Target: Restriction endonuclease type IV Mrr domain-containing protein, from Terribacillus saccharophilus, sequence: MSGHEFEVYLKALFANKGYLVKATPGSGDFGADLIIEKEEKRIAIQAKRYSQPVGVKAVQEVIAVAAMNYYNCTDAWVVSNNTYTKSAVQMAIRTNVQLMDREDLINMILENKSKVSVTL

Starting design, an antibody Fv with heavy chain (HC) and light chain (LC) each numbered sequentially: VH: QVQLVQSGAEVQKPGASVKVSCKASGYGSTKSIINWVRQATGQGLEWMGWMLMAYDLTGYAQKFQGRVTLTRNTSISTAYMELTSLRSEDTAVYYCATQERRDLYYYDYFAYWGQGTLVTVSS VL: DIQLTQSPSSLSASVGDSVTITCRASQGIGFRLAWYQQRPGKVPEVLIYAARRRASGVPSRFSGSGSGTDFTLTISSLQPEDVATYYCQKSPLDFKTFGQGTRLEIK

Here is the predicted structure of the unmutated complex.
Amino acid sequence: MSGHEFEVYLKALFANKGYLVKATPGSGDFGADLIIEKEEKRIAIQAKRYSQPVGVKAVQEVIAVAAMNYYNCTDAWVVSNNTYTKSAVQMAIRTNVQLMDREDLINMILENKSKVSVTL
Amino acid sequence: QVQLVQSGAEVQKPGASVKVSCKASGYGSTKSIINWVRQATGQGLEWMGWMLMAYDLTGYAQKFQGRVTLTRNTSISTAYMELTSLRSEDTAVYYCATQERRDLYYYDYFAYWGQGTLVTVSS
Amino acid sequence: DIQLTQSPSSLSASVGDSVTITCRASQGIGFRLAWYQQRPGKVPEVLIYAARRRASGVPSRFSGSGSGTDFTLTISSLQPEDVATYYCQKSPLDFKTFGQGTRLEIK
Repeated sequence: MSGHEFEVYLKALFANKGYLVKATPGSGDFGADLIIEKEEKRIAIQAKRYSQPVGVKAVQEVIAVAAMNYYNCTDAWVVSNNTYTKSAVQMAIRTNVQLMDREDLINMILENKSKVSVTL
Repeated sequence: QVQLVQSGAEVQKPGASVKVSCKASGYGSTKSIINWVRQATGQGLEWMGWMLMAYDLTGYAQKFQGRVTLTRNTSISTAYMELTSLRSEDTAVYYCATQERRDLYYYDYFAYWGQGTLVTVSS
Repeated sequence: DIQLTQSPSSLSASVGDSVTITCRASQGIGFRLAWYQQRPGKVPEVLIYAARRRASGVPSRFSGSGSGTDFTLTISSLQPEDVATYYCQKSPLDFKTFGQGTRLEIK
């Protein structure tokens, strides 16, 4: 699965969780992979499809995007198919960046299937 | 969803140390960030620090740096707060608390609180 | 560290009154502010998060407003059960601080 395919997959996943997925403009864009909204939250997301644990750079990138008035974001997330380095986790906590790892994604996918079963 | 159960009351002398435990259970407890907050009688809430259970990471309020140590034992889902060189002004109720996590998102408030542990420091 | 200053430190009002408590941050914190109620002898309970959102089960007479450095908790139509100390709190995790508290009494 390419990075672009991963982003497309995430858009569908978050839409299924009740998020409004916003189009990001191509021109003038400063690197948000997704913008999603739910309730009063407007969330800038960096999507990282890596074969290795995601480092602190991903956290730094999403902080910069979320700080721009252009996006008017209330929150910043990194989402990955992998894990995060200890330094990335430490920076994320200190800067209020939310990290979603492989386990979080698997659980979200399983919750959707379980929710459908229970509702029936 | 998360339940936090703390160890019982402690009486200590000045200069001693105290270690309070906080056992976490329920959904999401493996990703829990356990915060410690104290409150002296008739006084306000004072945040002391945090412990991330999964990564053995900690952060401390500047006031407590050097006197407080946060640790964990993941096999029993328990966080510990140890406060050293106790003084009479350390007499307080000590709480552990954790943030709510919904849709894999940490909300910026403490939804789950332990019952509190009274630590009394007296001669 | 970011300091939070609440005002007033205490107040007294009558049932049915509307009261306002303020919280001022020493630096801008966006909407990252929560309000807690602590009734006598109880653990704190969240009222408002993200500056303006009521937590589940919180009566509509509680409302929050503000952003950046200046925040307000408004309690309209005071009830006897609203006797408590109210605290503001700021995130993120490493900068978790509480305001000094505002004690509310009913005349």

Every structure and every binding result described here is computed by a model; nothing has been measured.

## Candidate 1: CDR-H2, CDR-L1 and CDR-L2

The first candidate carries four mutations: Y to E at position 55 and T to W at position 58 in HC, with R to Y at position 32 and R to H at position 52 in LC. The modelled interaction gets much weaker, so the starting design remains the best design so far. There, HC Y55 rests against the target's V89, LC R32 lies against N96, and LC R52 forms a salt bridge with E40; HC T58 has no steady contact. The model can't place the mutated complex reliably, so its new contacts are unknown. One likely contributor is the glutamate, which sets a charge beside nonpolar V89, but the four mutations can't be separated.

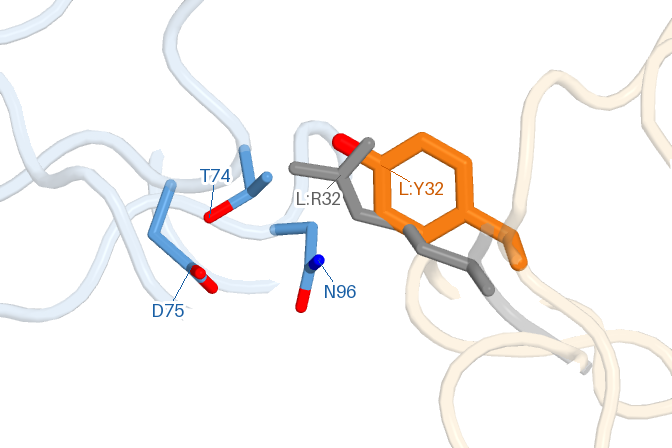
LC R to Y at position 32, laid onto the earlier design's pose, near target residues T74, D75 and N96, with the old side chain gray, the new one orange and the target blue. Only one of the repeated predictions is pictured each time, with dashes for its possible hydrogen bonds; the text goes by what most predictions agree on, which may be fewer bonds.

## Candidate 2: CDR-H1, CDR-H2 and CDR-H3

All four mutations are in HC: K to R at position 31, T to A at position 58, Y to R at position 106 and Y to D at position 107. The modelled interaction gets stronger, and all four are carried forward. K31 had salt bridges with the target's D101, E103 and D104; R31 keeps those to D101 and D104 and lies against E103. Arginine probably suits this acidic patch because it preserves the positive charge. R106 retains the backbone H-bond to Q98, while D107 gives up the tyrosine's contact with K41. Position 58 touches nothing steadily before or after. Elsewhere, HC Y55 gains contacts with Y84 and D101, and HC L104 reaches F14.

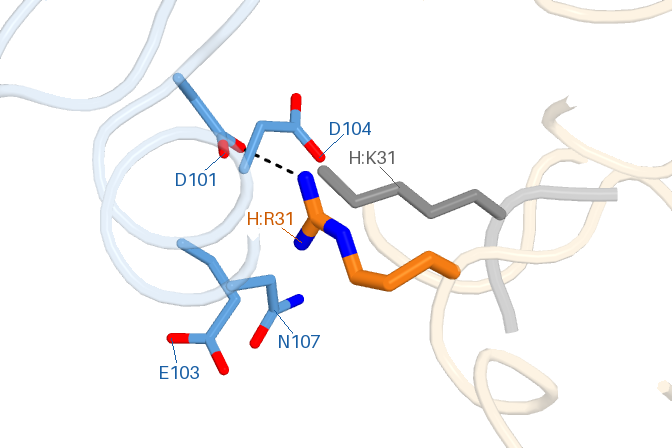
HC K to R at position 31, near target residues D101, E103, D104 and N107.

## Candidate 3: CDR-H2, CDR-H3 and CDR-L1

Here Y becomes D at position 55, D becomes L at position 103 and L becomes M at position 104 in HC, while R becomes K at position 32 in LC. The result is a much weaker modelled interaction, and none of the four is kept. In the best design so far, HC Y55 lies against the target's Y84 and V89 and hydrogen-bonds to D101. HC D103 has a salt bridge with K38, and HC L104 sits among F14, Y19, W77 and M108. No dependable pose shows what replaces these contacts. Aspartate at 55 loses the aromatic ring and adds a negative charge near D101, a plausible but unisolated cause.

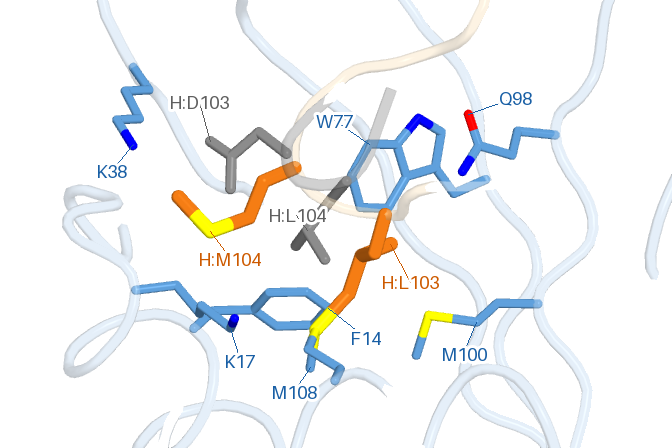
HC L to M at position 104 and D to L at position 103, near target residues F14, K17, K38, W77, Q98, M100 and M108.

## Candidate 4: CDR-H1, CDR-H2 and CDR-L3

In HC, R to I at position 31, D to T at position 56 and L to V at position 57 are combined with L to G at position 93 in LC. Again the modelled interaction gets much weaker, and the best design so far stands. Before the change, HC R31 pairs with the target's D101 and D104, HC L57 covers K86, V89 and Q90, and LC L93 rests on I93; HC D56 only grazes K86. The mutated pose is too uncertain to read. Isoleucine can't supply arginine's charge to the acidic patch, which may explain part of the loss, though smaller side chains at HC 57 and LC 93 could also contribute.

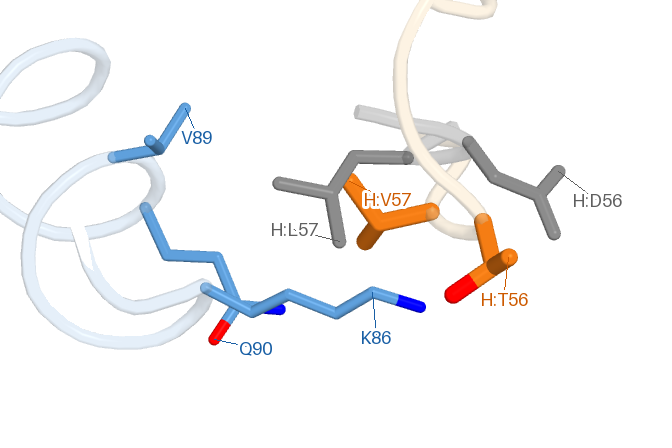
HC L to V at position 57 and D to T at position 56, laid onto the earlier design's pose, near target residues K86, V89 and Q90.

## Candidate 5: CDR-H2, CDR-H3 and CDR-L3

This candidate combines M to P at position 53, E to D at position 100 and Y to P at position 105 in HC with P to T at position 92 in LC. A stronger modelled interaction follows, and the four mutations join the best design so far. HC Y105 had touched the target's K41, D75 and W77 and hydrogen-bonded to D75; P105 keeps only K41. Meanwhile HC D107 gains a salt bridge with K41, HC R31 gains one with E103, and LC T92 settles against N96. HC 53 and 100 have no steady contact in either version. The new charge pairs may outweigh the lost tyrosine contacts, but that remains an inference.

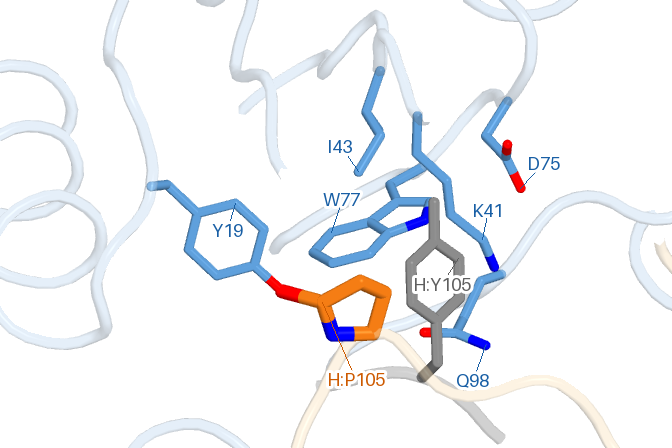
HC Y to P at position 105, near target residues Y19, K41, I43, D75, W77 and Q98.

## Candidate 6: CDR-H1, CDR-H2, CDR-H3 and CDR-L1

The mutations are G to N at position 28, P to M at position 53 and D to G at position 103 in HC, plus R to Y at position 32 in LC. The modelled interaction gets weaker, so the best design so far is unchanged. LC R32 had a salt bridge with the target's D75, a side-chain H-bond to the backbone of T74 and contact with N96. Y32 retains only an H-bond to D75. Losing the positive charge beside that aspartate is a reasonable explanation. HC G103 removes an acid from near E111, while HC 28 and 53 make no steady contact.

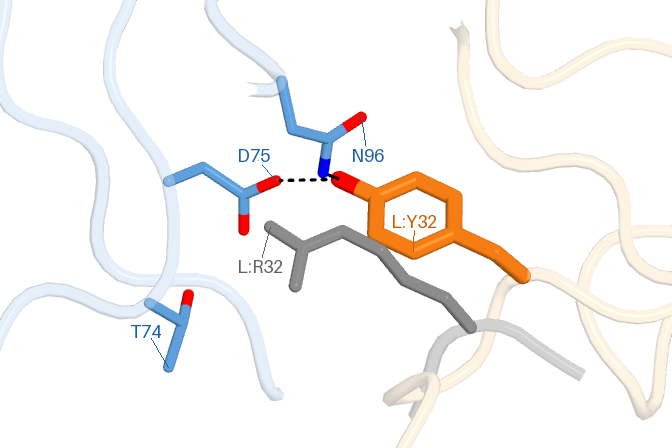
LC R to Y at position 32, near target residues T74, D75 and N96.

## Candidate 7: CDR-H3 and CDR-L2

HC takes R to H at positions 101 and 102 and L to S at position 104; LC takes R to H at position 53. The modelled interaction is essentially unchanged, and the mutations are not adopted. HC H101 loses the salt bridge with the target's D104, and LC H53 loses the one with E39 but still lies against it. HC S104 rests on W77, and position 102 only grazes E111 throughout. HC Y55 regains contacts with Y84 and D101, which may offset the losses.

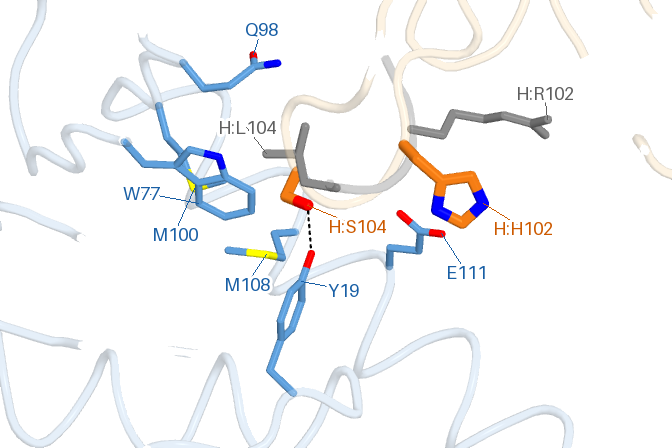
HC L to S at position 104 and R to H at position 102, near target residues Y19, W77, Q98, M100, M108 and E111.

## Candidate 8: CDR-H2, CDR-H3, CDR-L2 and CDR-L3

L to M at position 52 and D to Y at position 103 in HC accompany R to Y at position 53 and D to H at position 94 in LC. No real change in the modelled interaction results, and the best design so far stays in place. The binder shifts on the target. HC M52 now lies against V89 and I93, HC Y103 against E103, and LC H94 keeps I93; LC Y53 still touches E39 without a salt bridge. HC R31 loses its salt bridges with E103 and D104, and HC R101 loses its own with D104. New nonpolar contact may compensate for the lost charge pairs.

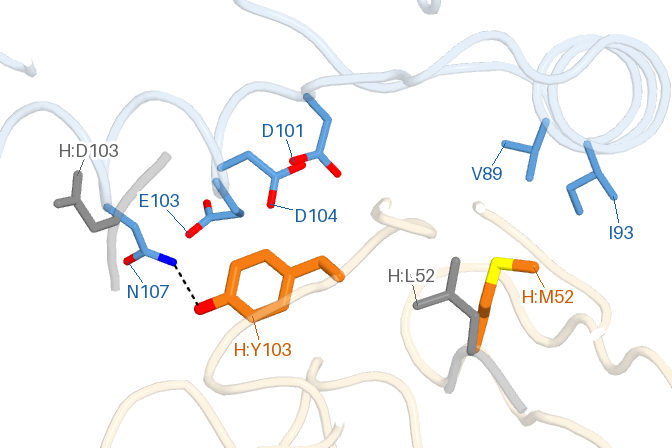
HC D to Y at position 103 and L to M at position 52, with the old binder laid onto the new pose, near target residues V89, I93, D101, E103, D104 and N107.

## Candidate 9: CDR-H1, CDR-H2 and CDR-H3

Four HC positions change: R to L at 31, Y to F at 55, R to F at 101 and L to M at 104. The modelled interaction gets much weaker, and all four are dropped. HC R31 had salt bridges with the target's D101, E103 and D104, and HC R101 had another with D104. HC Y55 touched K86 and V89, with a side-chain H-bond to the backbone of Y84. The new arrangement can't be modelled with confidence. Replacing two arginines with uncharged side chains beside an acidic patch probably hurts, although phenylalanine's missing hydroxyl at 55 may matter too.

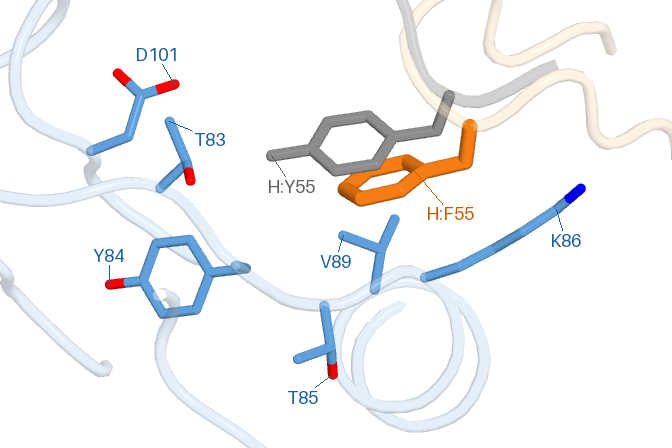
HC Y to F at position 55, laid onto the earlier design's pose, near target residues T83, Y84, T85, K86, V89 and D101.

## Candidate 10: CDR-H2, CDR-L1 and CDR-L2

The set is Y to S at position 55 and L to A at position 57 in HC, with R to K at position 32 and R to Y at position 53 in LC. It leaves the modelled interaction much weaker, and the best design so far holds. HC Y55 and L57 together cover the target's K86 and V89, with L57 also reaching Q90. Serine and alanine are much smaller, so a loss of contact area is likely. LC K32 keeps a positive charge, yet that doesn't rescue the candidate; LC Y53 also appeared in Candidate 8 without a net loss. The modelled pose is unreliable.

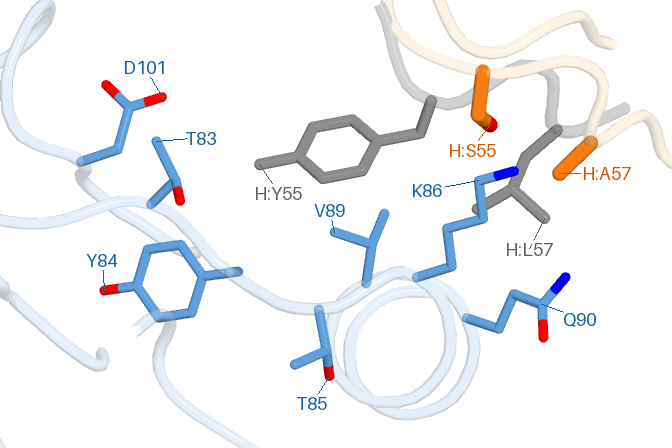
HC Y to S at position 55 and L to A at position 57, near target residues T83, Y84, T85, K86, V89, Q90 and D101.

## Candidate 11: CDR-H2, CDR-H3, CDR-L1 and CDR-L3

Y to F at position 55 and R to H at position 101 in HC are tried with R to H at position 32 and D to Y at position 94 in LC. The modelled interaction gets much weaker, and nothing is carried forward. Phenylalanine keeps the ring at HC 55 but can't make tyrosine's side-chain H-bond to the target's Y84 backbone, a possible cause. HC H101 was tolerated in Candidate 7, so it is a less likely culprit alone. LC R32's contacts with T74, D75 and N96 and LC D94's with I93 are also at stake, and no trustworthy pose separates them.

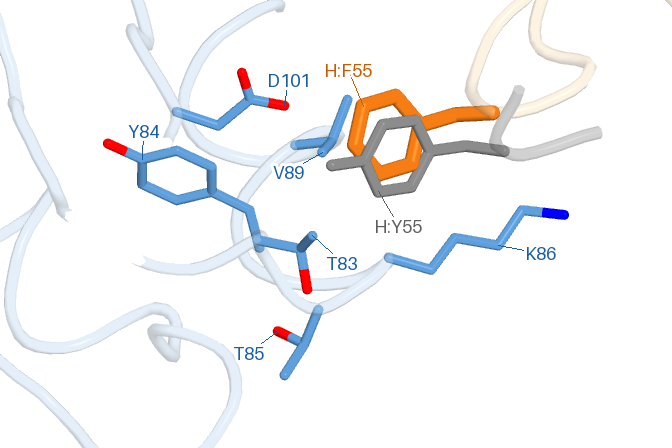
HC Y to F at position 55, near target residues T83, Y84, T85, K86, V89 and D101.

## Candidate 12: CDR-H1, CDR-H3 and CDR-L3

HC receives S to F at position 29, R to S at position 101 and D to G at position 103; LC receives S to A at position 91. The modelled interaction holds level, and the best design so far is retained. HC S101 loses the salt bridge with the target's D104, but HC L104 now lies against D104, perhaps a partial replacement. HC G103 removes a negative charge near E111. Positions HC 29 and LC 91 have no steady contact before or after.

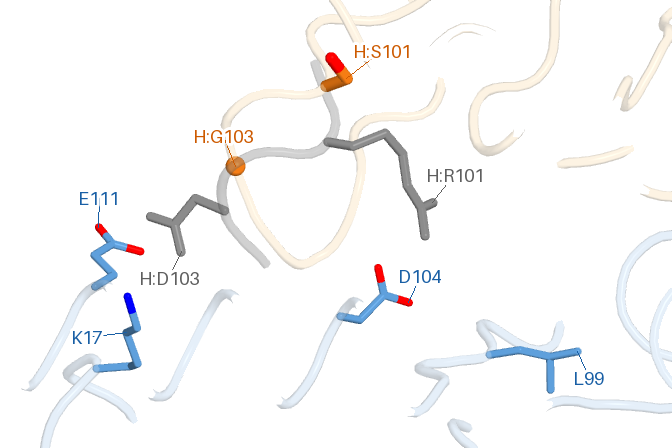
HC R to S at position 101 and D to G at position 103, near target residues K17, L99, D104 and E111.

## Candidate 13: CDR-H1, CDR-H2 and CDR-H3

The HC mutations are G to N at position 28, A to L at position 54, R to K at position 102 and D to G at position 103. The modelled interaction gets stronger, and all four enter the best design so far. D103 had sat near the target's E111, so glycine may relieve a repulsion between like charges. Still, that mutation also appeared in Candidates 6 and 12 without a gain, so it earns no sole credit. Positions 28 and 54 make no steady contact, and K102 loses only a glancing touch on E111.

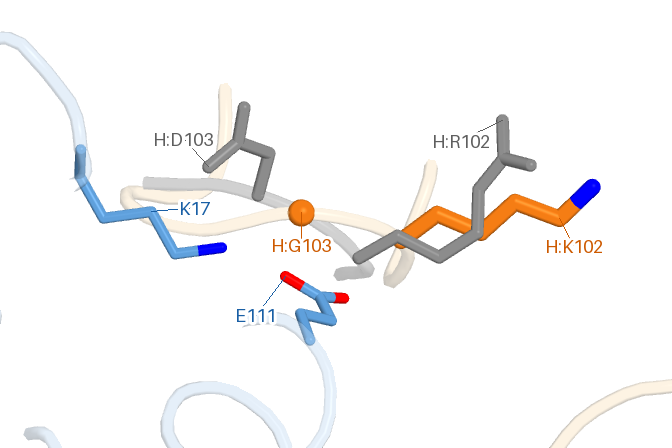
HC D to G at position 103 and R to K at position 102, near target residues K17 and E111.

## Candidate 14: CDR-H1, CDR-H3 and CDR-L3

I to L at position 33, Q to E at position 99 and D to G at position 108 in HC join K to I at position 96 in LC. The modelled interaction gets stronger, and the mutations are kept. Their own contacts don't explain why: HC 33 merely grazes the target's I93 in both versions, and the other three positions touch nothing steadily. Elsewhere, HC P105 reaches Q98 and LC F95 reaches R94, while HC R106 loses a salt bridge with D104, HC L104 loses M108 and LC L93 loses N96.

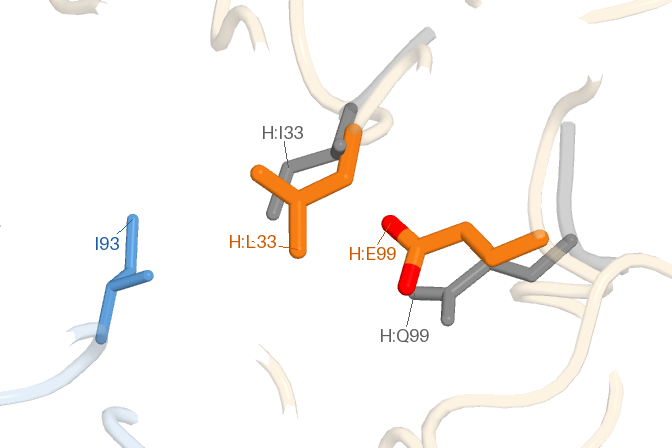
HC I to L at position 33 and Q to E at position 99, near target residue I93.

## The final design

Candidate 14 is the overall best, with a modelled interaction much stronger than the starting design's: VH: QVQLVQSGAEVQKPGASVKVSCKASGYNSTRSLINWVRQATGQGLEWMGWMLPLYDLAGYAQKFQGRVTLTRNTSISTAYMELTSLRSEDTAVYYCATEDRKGLPRDGYFAYWGQGTLVTVSS VL: DIQLTQSPSSLSASVGDSVTITCRASQGIGFRLAWYQQRPGKVPEVLIYAARRRASGVPSRFSGSGSGTDFTLTISSLQPEDVATYYCQKSTLDFITFGQGTRLEIK

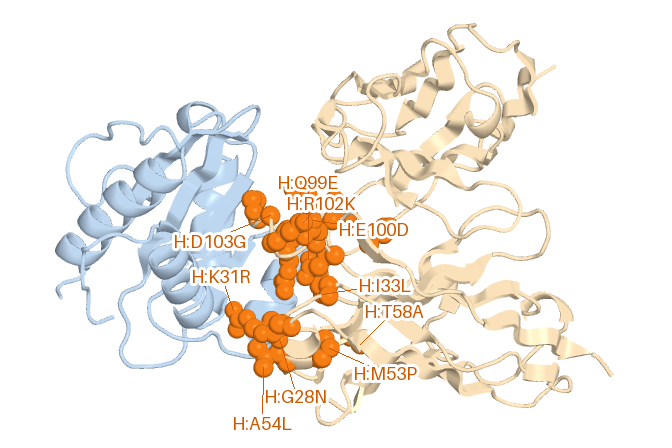
The whole final complex, with the target pale blue, the binder pale orange and the side chains that differ from the start shown as orange spheres.

## What this target wants from a binder

The predictions favor a positive side chain at HC 31, facing the target's D101, E103 and D104. Arginine arrived with a gain, while isoleucine and leucine appeared only in much weaker candidates. At HC 55 they favor tyrosine: glutamate, aspartate, serine and phenylalanine all came with large losses, though never alone. Leucine at HC 57 covers K86, V89 and Q90; valine and alanine both accompanied large losses.

In LC, arginine at 32 is the best supported choice, near D75, T74 and N96. Tyrosine, lysine and histidine there all came with losses, again in mixed sets. Threonine at 92 and leucine at 93 add contact with N96 and I93.

Other positions are more forgiving. HC R101 pairs with D104, yet histidine and serine were each tolerated once. LC R53 pairs with E39, but histidine and tyrosine could each hold level while still touching it. In CDR-H3, D107 can pair with K41, and P105 can stand in for tyrosine.

What to avoid, on these predictions, is removing positive charge from HC 31 or LC 32, or shrinking the side chains at HC 55 and 57. An acid at HC 103, near E111, looks dispensable: glycine there gave mixed results but is part of the final design. Because mutations were tested in groups, these are preferences to test one at a time, not settled rules.